Researcher: What surface of the target does this binder cover?

Modeller: It covers a patch of strands and neighbouring loops on a ubiquitin Mut7-C domain-containing protein from Candidatus Hakubella thermalkaliphila. The binder is a 63-residue minibinder that lays two helices against it. All structures and effects here are computed rather than measured, each effect reflecting how a structure prediction model rates the interface.

Researcher: The target sequence is: MMAMSEEQSLIEVHLYGQLRRFAPDRDAAGESVALISVKDGETILDIVRRMGIEPQELSHIFLNAEYSGLKRRIGAGDRLGLFPLDMGLLYRQYFPKKESD

The starting binder, our first running best, is: SPMSVEEQRRFIEDMIRFLKSEVNRYQRMLESGEGGMDADTLRQMIETGQYMIRVLEQILREL

Co-folded model of the target and the binder:
């Protein structure tokens, strides 16, 4: 048994647009969500890489209710919203962003 | 290919939907006391999310 946090170490990764290809295609509501295990100390970048997503495919990242950069740490119960590059540069100047912890 | 206004609208609506879900979750945690997060932190997360929703709603109106 690993760190004994398996039921406490899952996050939801909500994937939009073409990023939906990285999740099970079972979301009838038009939103794809992946359940990903996390280890202590992992960052959003670590999760994104483990999923096979290239960071340059992302335009907007939400960690829970915060507009975020890739270097923030993530823990059990957190929820990521990942949005593709298509819209990234147009709206970025309006969002105060937390780059890291 | 270039993203249409309708596609842009959908992305913004998706962002708003995600943020509203997160804010509602934090509001329920604040009301119930469950989840282990202190109340001041919950209020900050709610306020941040609500601000972002207002910004996105304004952008949506300008499309």
């Amino acid at each position: 048994m690993m760190a004994m946090s398996e039921e406490q170490s899952l996050i939801e990764v909500h994937l939009y647009g073409q990023l939906r290809r990285f999740a099970p295609d079972r979301d009838a509501a038009g939103e794809s969500v992946a359940l990903i295990s996390v280890k202590d100390g992992e960052t959003i970048l670590d999760i994104v890489r483990r999923m096979g997503i290239e960071p340059q495919e992302l335009s907007h990242i939400f960690l829970n209710a915060e507009y975020s950069g890739l270097k923030r740490r993530i823990g059990a119960g957190d929820r990521l919203g990942l949005f593709p590059l298509d819209m990234g540069l147009l709206y970025r100047q309006y969002f105060p962003k937390k780059e890291s912890d | 290919s270039p993203m249409s206004v309708e596609e842009q609208r959908r992305f913004i609506e998706d962002m708003i939907r995600f943020l509203k879900s997160e804010v509602n979750r934090y509001q329920r945690m604040l009301e119930s006391g469950e989840g282990g997060m202190d109340a001041d932190t919950l209020r900050q997360m709610i306020e941040t999310g609500q601000y972002m929703i207002r910004v996105l709603e304004q952008i949506l109106r300008e499309l």

The first mutant combines F11Y, F18E and V55A. Binder Phe11 touches target Met87, binder Phe18 sits against target His14, Phe62, Leu80 and Gly81, and binder Val55 meets target Tyr94 and Phe95. Does binding survive intact?

Modeller: No, it is predicted to weaken sharply, with no reliable placement of the binder. Burying a charge at position 18 could be costly, but the three effects cannot be separated.

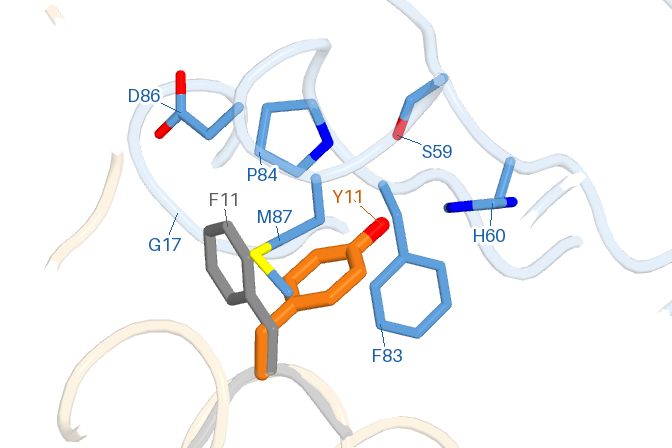
F11Y laid onto the earlier pose near target Pro84 and Met87, with the old side chain gray, the new one orange and target residues blue. Only one of the repeated predictions is pictured each time, with dashes for its possible hydrogen bonds; the text counts only contacts that most of the models share.

Researcher: Binder Met52, on helix 2, rests against target Phe62 and Phe95. Predict the consequence of M52A for engagement.

Modeller: Probably no change. Alanine still reaches target Phe95, although the Phe62 contact goes, as do contacts from binder Gln8, Tyr26 and Met45. The long side chain seems dispensable, but the mutation is not kept.

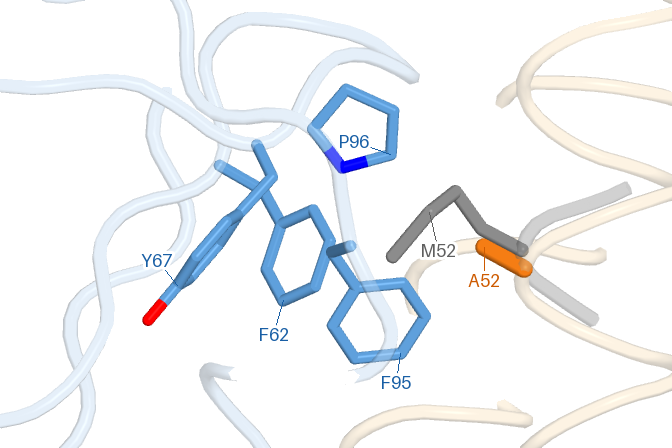
M52A beside target Phe62, Tyr67 and Phe95.

Researcher: Say what F18Y does to the interaction. It adds a hydroxyl to the helix 1 ring lying on target His14, Phe62, Leu80 and Gly81.

Modeller: It greatly loosens the modelled interaction, leaving no dependable bound arrangement. This spot on the strands may have little room for an extra polar group.

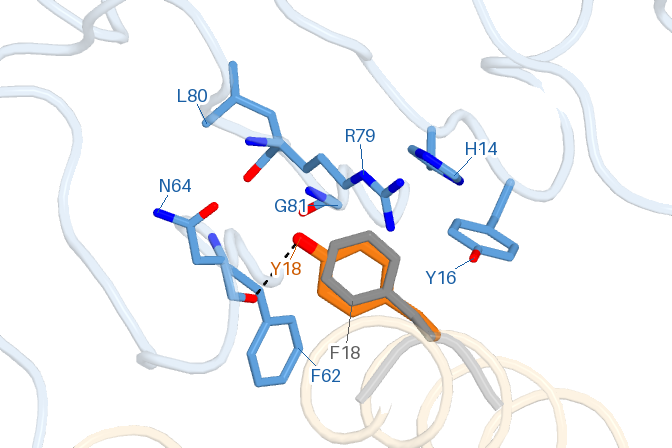
F18Y among target His14, Phe62, Leu80 and Gly81.

Researcher: Binder Arg10, on helix 1, lies near another positive charge, target Arg20. Does binding survive R10I intact?

Modeller: Yes, it is predicted to stay intact. Isoleucine makes no lasting target contact, and the repulsion it removes was probably minor. The running best is unchanged.

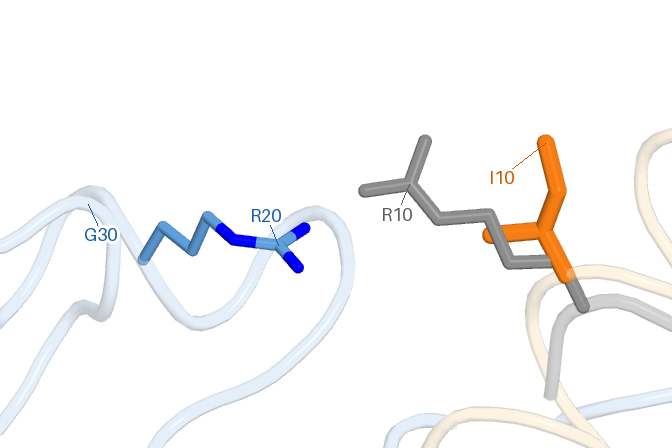
R10I near target Arg20 and Gly30.

Researcher: Binder Leu19, on helix 1, touches target Phe62 and Ala65. What do you predict for engagement with L19N?

Modeller: Probably much weaker engagement, and the binder's position becomes uncertain. Asparagine is similar in size but polar, so these target side chains likely need a nonpolar partner.

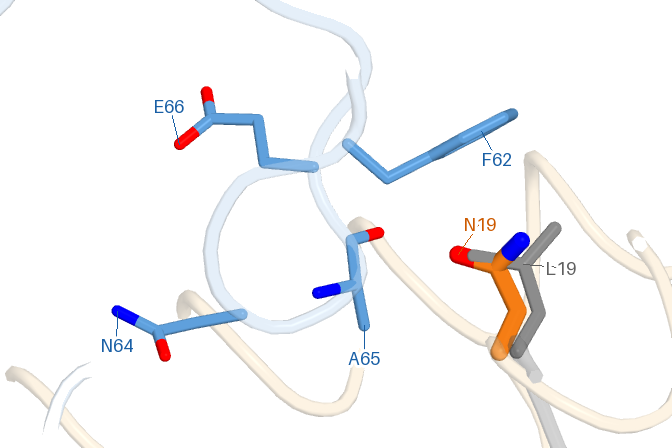
L19N next to target Phe62 and Ala65.

Researcher: The binder's loop residue Met3 touches target Met87. On helix 1, Arg17 has no steady partner, while Arg25 hydrogen-bonds to target Asn64 and leans on target Arg79 despite their like charges. What do M3Y, R17Y and R25Y do together?

Modeller: They loosen the predicted interaction severely, and no convincing complex forms. Losing the Arg25 hydrogen bond may contribute, but no single mutation can be blamed.

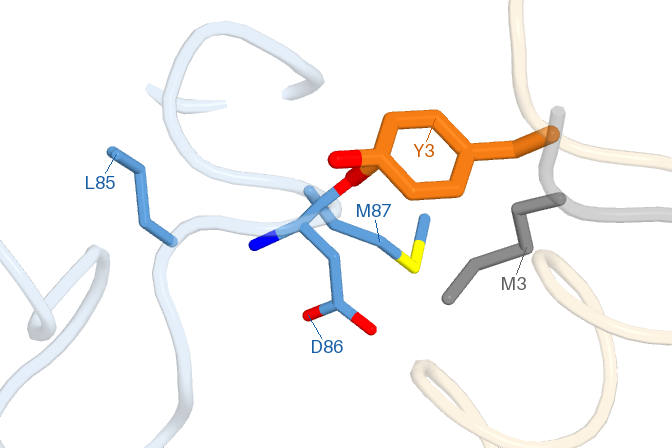
M3Y beside target Leu85, Asp86 and Met87.

Researcher: Does binding survive F18M, Y26L and L56F? Binder Phe18 covers the strands, binder Tyr26 touches target Ala65 and hydrogen-bonds to Asn64, and binder Leu56 meets target Phe95.

Modeller: No, computed binding weakens greatly, with no trustworthy pose to inspect. Removing two aromatic rings from helix 1 is a plausible cause, though the added bulk on helix 2 could also matter.

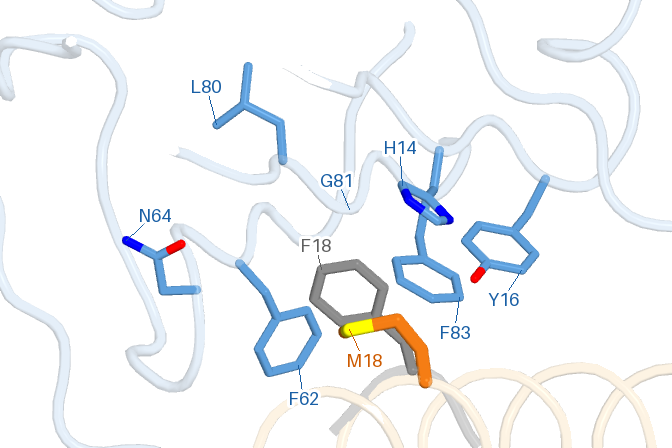
F18M laid onto the earlier pose near target His14, Phe62 and Gly81.

Researcher: Predict engagement for F18Y, R25L and Y26F. These alter the ring over target Phe62 and Gly81, and both side chains that hydrogen-bond to target Asn64.

Modeller: Probably far weaker engagement. The binder cannot be placed with confidence. F18Y alone does comparable damage, so this says little about the other two mutations.

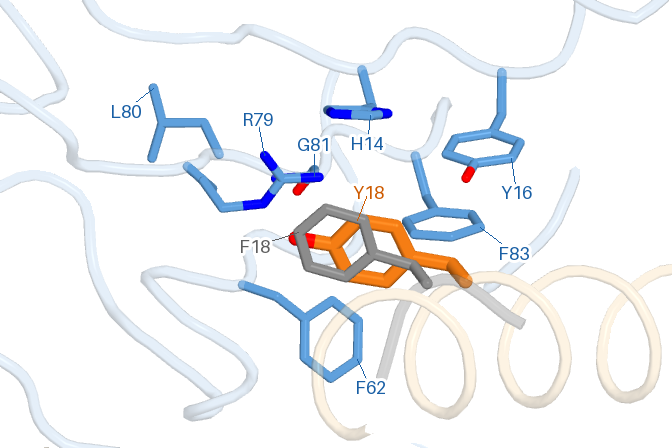
F18Y with target His14, Phe62 and Arg79.

Researcher: Binder Phe11, on helix 1, rests on Met87 in a target loop. Say what F11L does to the interaction.

Modeller: It tightens the predicted interaction. Leu11 settles against target Pro84, while binder Ile12 loses target Tyr91 and binder Ile59 loses target Tyr94. A smaller hydrophobic side chain may fit this loop better. This mutant becomes the running best.

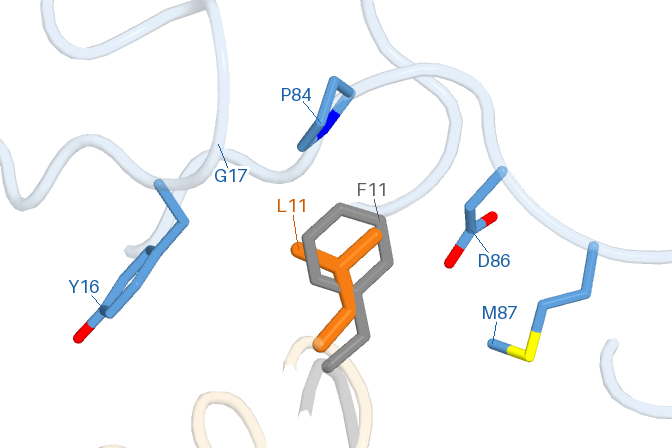
F11L beside target Pro84 and Met87.

Researcher: With Leu11 carried forward, does binding survive F18M alone? The old ring still touches target His14, Phe62, Leu80 and Gly81.

Modeller: No, it is expected to weaken drastically, and no clear binding mode emerges. Methionine is nonpolar but flexible, which suggests that the site needs a flat ring as well as hydrophobicity.

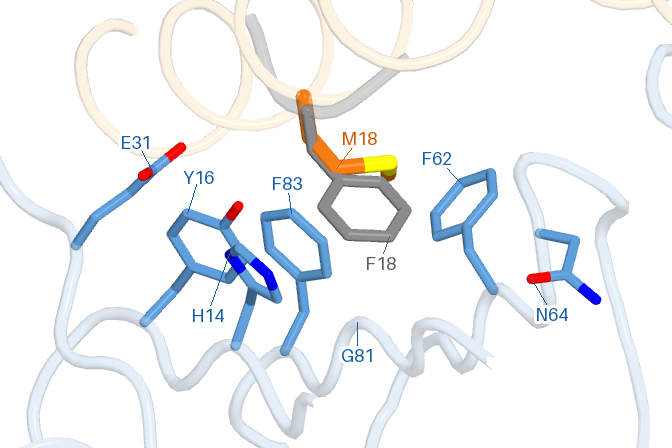
F18M among target His14, Phe62 and Gly81.

Researcher: Binder Asp14 touches target Tyr16, binder Phe18 lies on the strands, and binder Ile59 meets target Tyr91. Predict the consequence of D14V, F18Y and I59E.

Modeller: Probably much weaker engagement, with the complex too uncertain to read. Tyr18 could account for that by itself, masking whatever the others do.

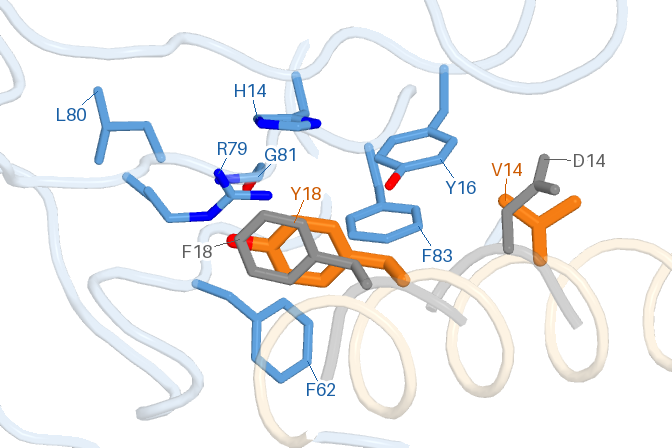
F18Y and D14V near target His14, Tyr16 and Phe62.

Researcher: What do Q8E, R17P and L56F do to the interaction? Binder Gln8 now touches target Met87, binder Arg17 grazes target Tyr16 and Glu31, and binder Leu56 rests on target Phe95.

Modeller: They loosen it greatly in the prediction, which offers no reliable pose. Proline lacks the backbone hydrogen-bond donor a helix needs and may disrupt helix 1, though its effect is not isolated.

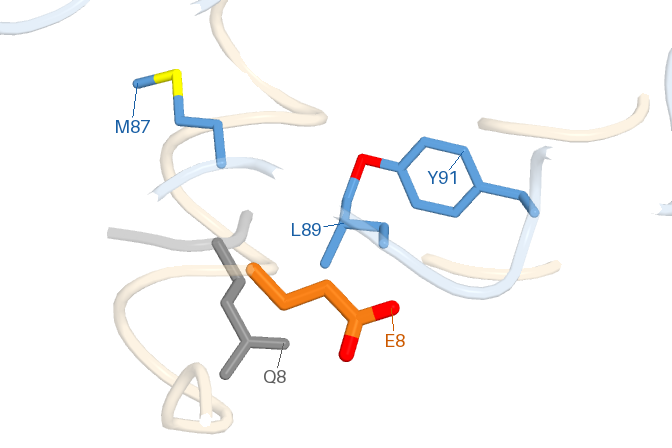
Q8E near target Met87, Leu89 and Tyr91.

Researcher: On binder helix 2, Thr48 brushes target Ala65, Met52 contacts target Phe62, Tyr67 and Phe95, and Ile59 meets target Tyr91. Does binding survive T48A, M52S and I59E?

Modeller: Yes, predicted binding is about the same. Ala48 and Ser52 only skim the target, while Glu59 touches target Tyr94 and forms a salt bridge with target Arg92. Either these positions are tolerant or the bridge offsets lost packing. This mutant is not carried forward.

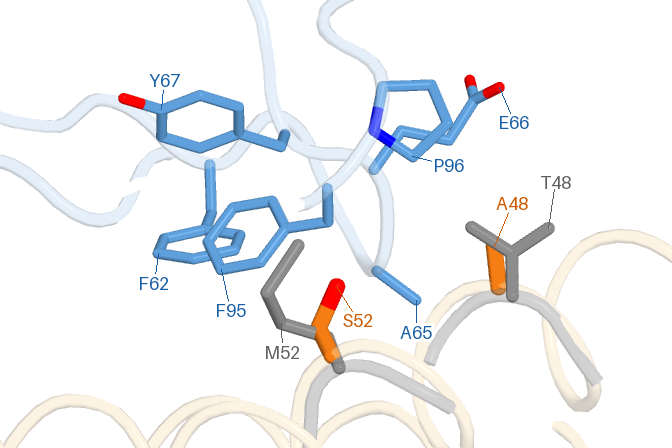
M52S and T48A near target Phe62, Ala65, Glu66 and Phe95.

Researcher: Predict engagement for D14A, M52S and V55R. Binder Asp14 lies against target Tyr16, binder Met52 against target Phe62, Tyr67 and Phe95, and binder Val55 against that same Phe95.

Modeller: Probably stronger engagement. Ala14 keeps the Tyr16 contact, Ser52 has no steady partner, and Arg55 lies against target Tyr94. Removing a charge beside Tyr16 may help, as may arginine's reach toward an aromatic ring, but neither is tested alone. All three mutations enter the running best.

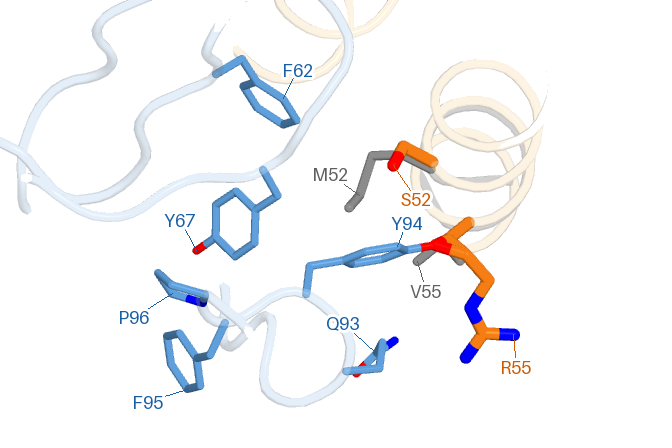
M52S and V55R beside target Phe62, Tyr94 and Phe95.

Researcher: In this background, binder Phe18 touches target Arg79 as well as His14, Phe62, Leu80 and Gly81. Say what F18Y does here.

Modeller: It loosens the computed interaction by a wide margin. Tyr18 occupies the site and hydrogen-bonds to the backbone of target Asn64, Arg79 and Gly81, while binder Arg25 loses its bond to Asn64. The new bonds apparently fail to repay the cost of accommodating the hydroxyl and stripping its water.

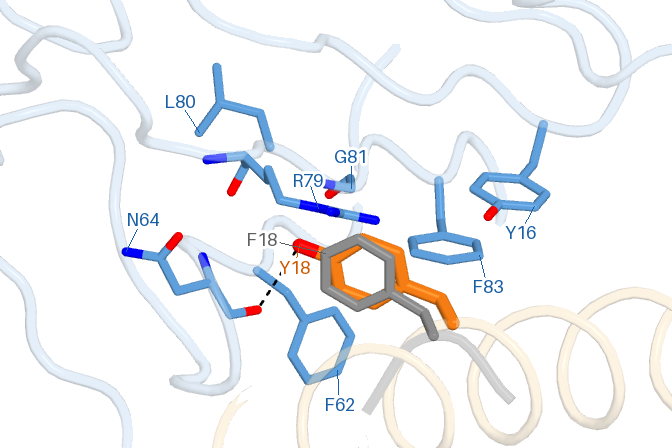
F18Y among target Phe62, Asn64, Arg79 and Gly81.

Researcher: Binder Glu31, on helix 1, has no regular contact with the target. Does binding survive E31A intact?

Modeller: Yes, it is expected to hold. Ala31 also stays clear, which likely explains the indifference. The running best keeps its glutamate.

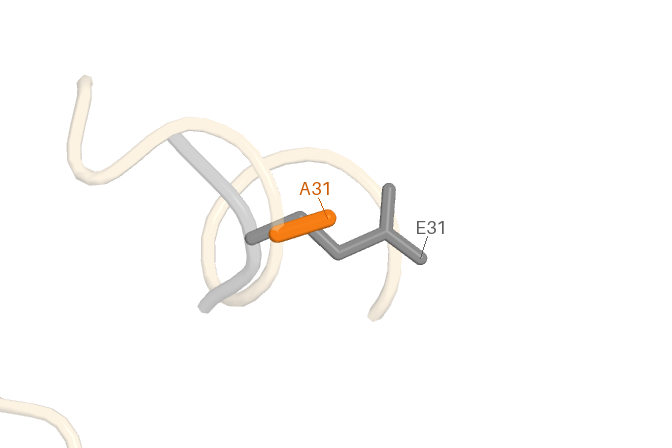
E31A, with no target residue close enough to be drawn.

Researcher: Binder Glu22, on helix 1, sits against target Asn64, Ala65 and Arg79, forming a salt bridge with the arginine. Predict the consequence of E22L.

Modeller: Probably far weaker engagement. Leucine touches the same residues but cannot pair with the charge. The hydrogen bond from binder Arg25 to target Asn64 also goes, along with some packing by binder Tyr26 and Met45, and new contacts from binder Phe18 and Ser52 do not compensate. Glutamate may be what lets binder Arg25 and target Arg79 sit close together.

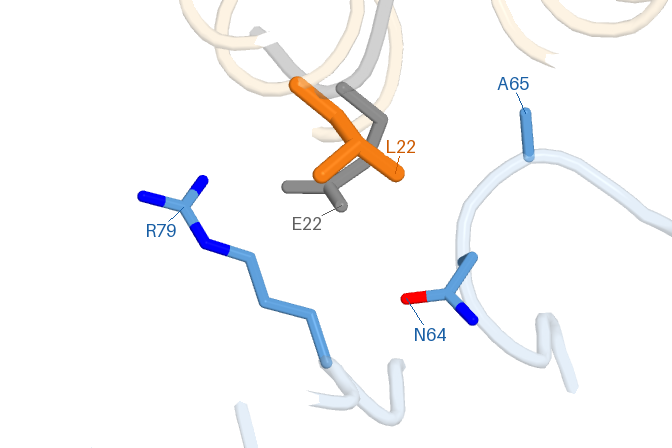
E22L beside target Asn64, Ala65 and Arg79.

Researcher: Say what L11Y, A14I and I59M do. Binder Leu11 now touches target Pro84 and Met87, binder Ala14 meets target Tyr16, and binder Ile59 meets target Tyr91.

Modeller: They loosen the modelled interaction greatly. Tyr11 contacts target Asp86 and Met87, Ile14 stays on target Tyr16, and Met59 shifts to target Leu90. Binder Tyr26 gains a hydrogen bond to target Asn64, while binder Phe18 and Met45 lose some packing. Extra bulk at positions 11 and 14 may unseat helix 1, but the effects are entangled.

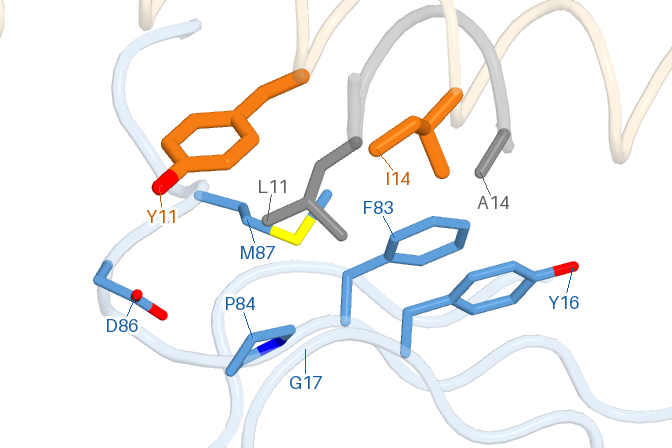
L11Y and A14I near target Tyr16, Pro84, Asp86 and Met87.

Researcher: Does binding survive L11I, which swaps the leucine on target Pro84 and Met87 for its isomer?

Modeller: No, predicted binding weakens sharply. Ile11 touches the same residues, so the contacts do not explain it. Branching next to the backbone may suit the helix or the local fit less well.

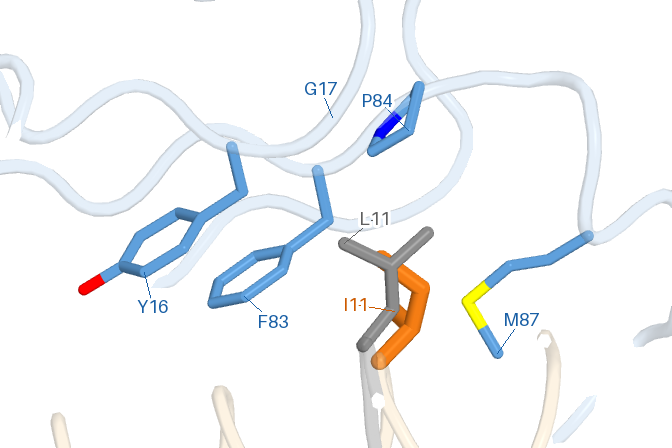
L11I beside target Pro84 and Met87.

Researcher: Which design is best overall?

Modeller: The one carrying F11L, D14A, M52S and V55R. It is predicted to engage far better than the start, and its interface is modelled with confidence. Its sequence is: SPMSVEEQRRLIEAMIRFLKSEVNRYQRMLESGEGGMDADTLRQMIETGQYSIRRLEQILREL

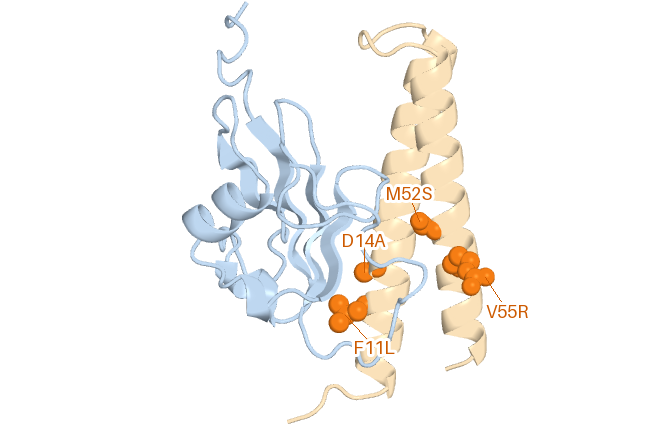
The final complex, with the target pale blue, the binder pale orange and side chains that differ from the start as orange spheres.

Researcher: What does this target want from a binder?

Modeller: The predictions favor an interface carried by helix 1. That means phenylalanine at binder position 18 on the strands around target Phe62 and Gly81, a nonpolar leucine at 19 beside it, leucine at 11 against the target's Pro84 loop, and glutamate at 22 to pair with target Arg79. Binder Met15 also sits among target Phe62, Phe83 and Tyr91, though no mutant tests it.

Alanine at 14, serine at 52 and arginine at 55 are favored as a set. Binder positions 10, 31 and 52 appear tolerant.

The predictions argue against tyrosine or methionine at 18, a polar side chain like asparagine at 19, losing the negative charge at 22, and isoleucine at 11. Less certainly, they discourage proline within helix 1 and added bulk at 11 and 14. At positions 11 and 18, they favor a precise side-chain shape, and even a close chemical relative can be a poor substitute.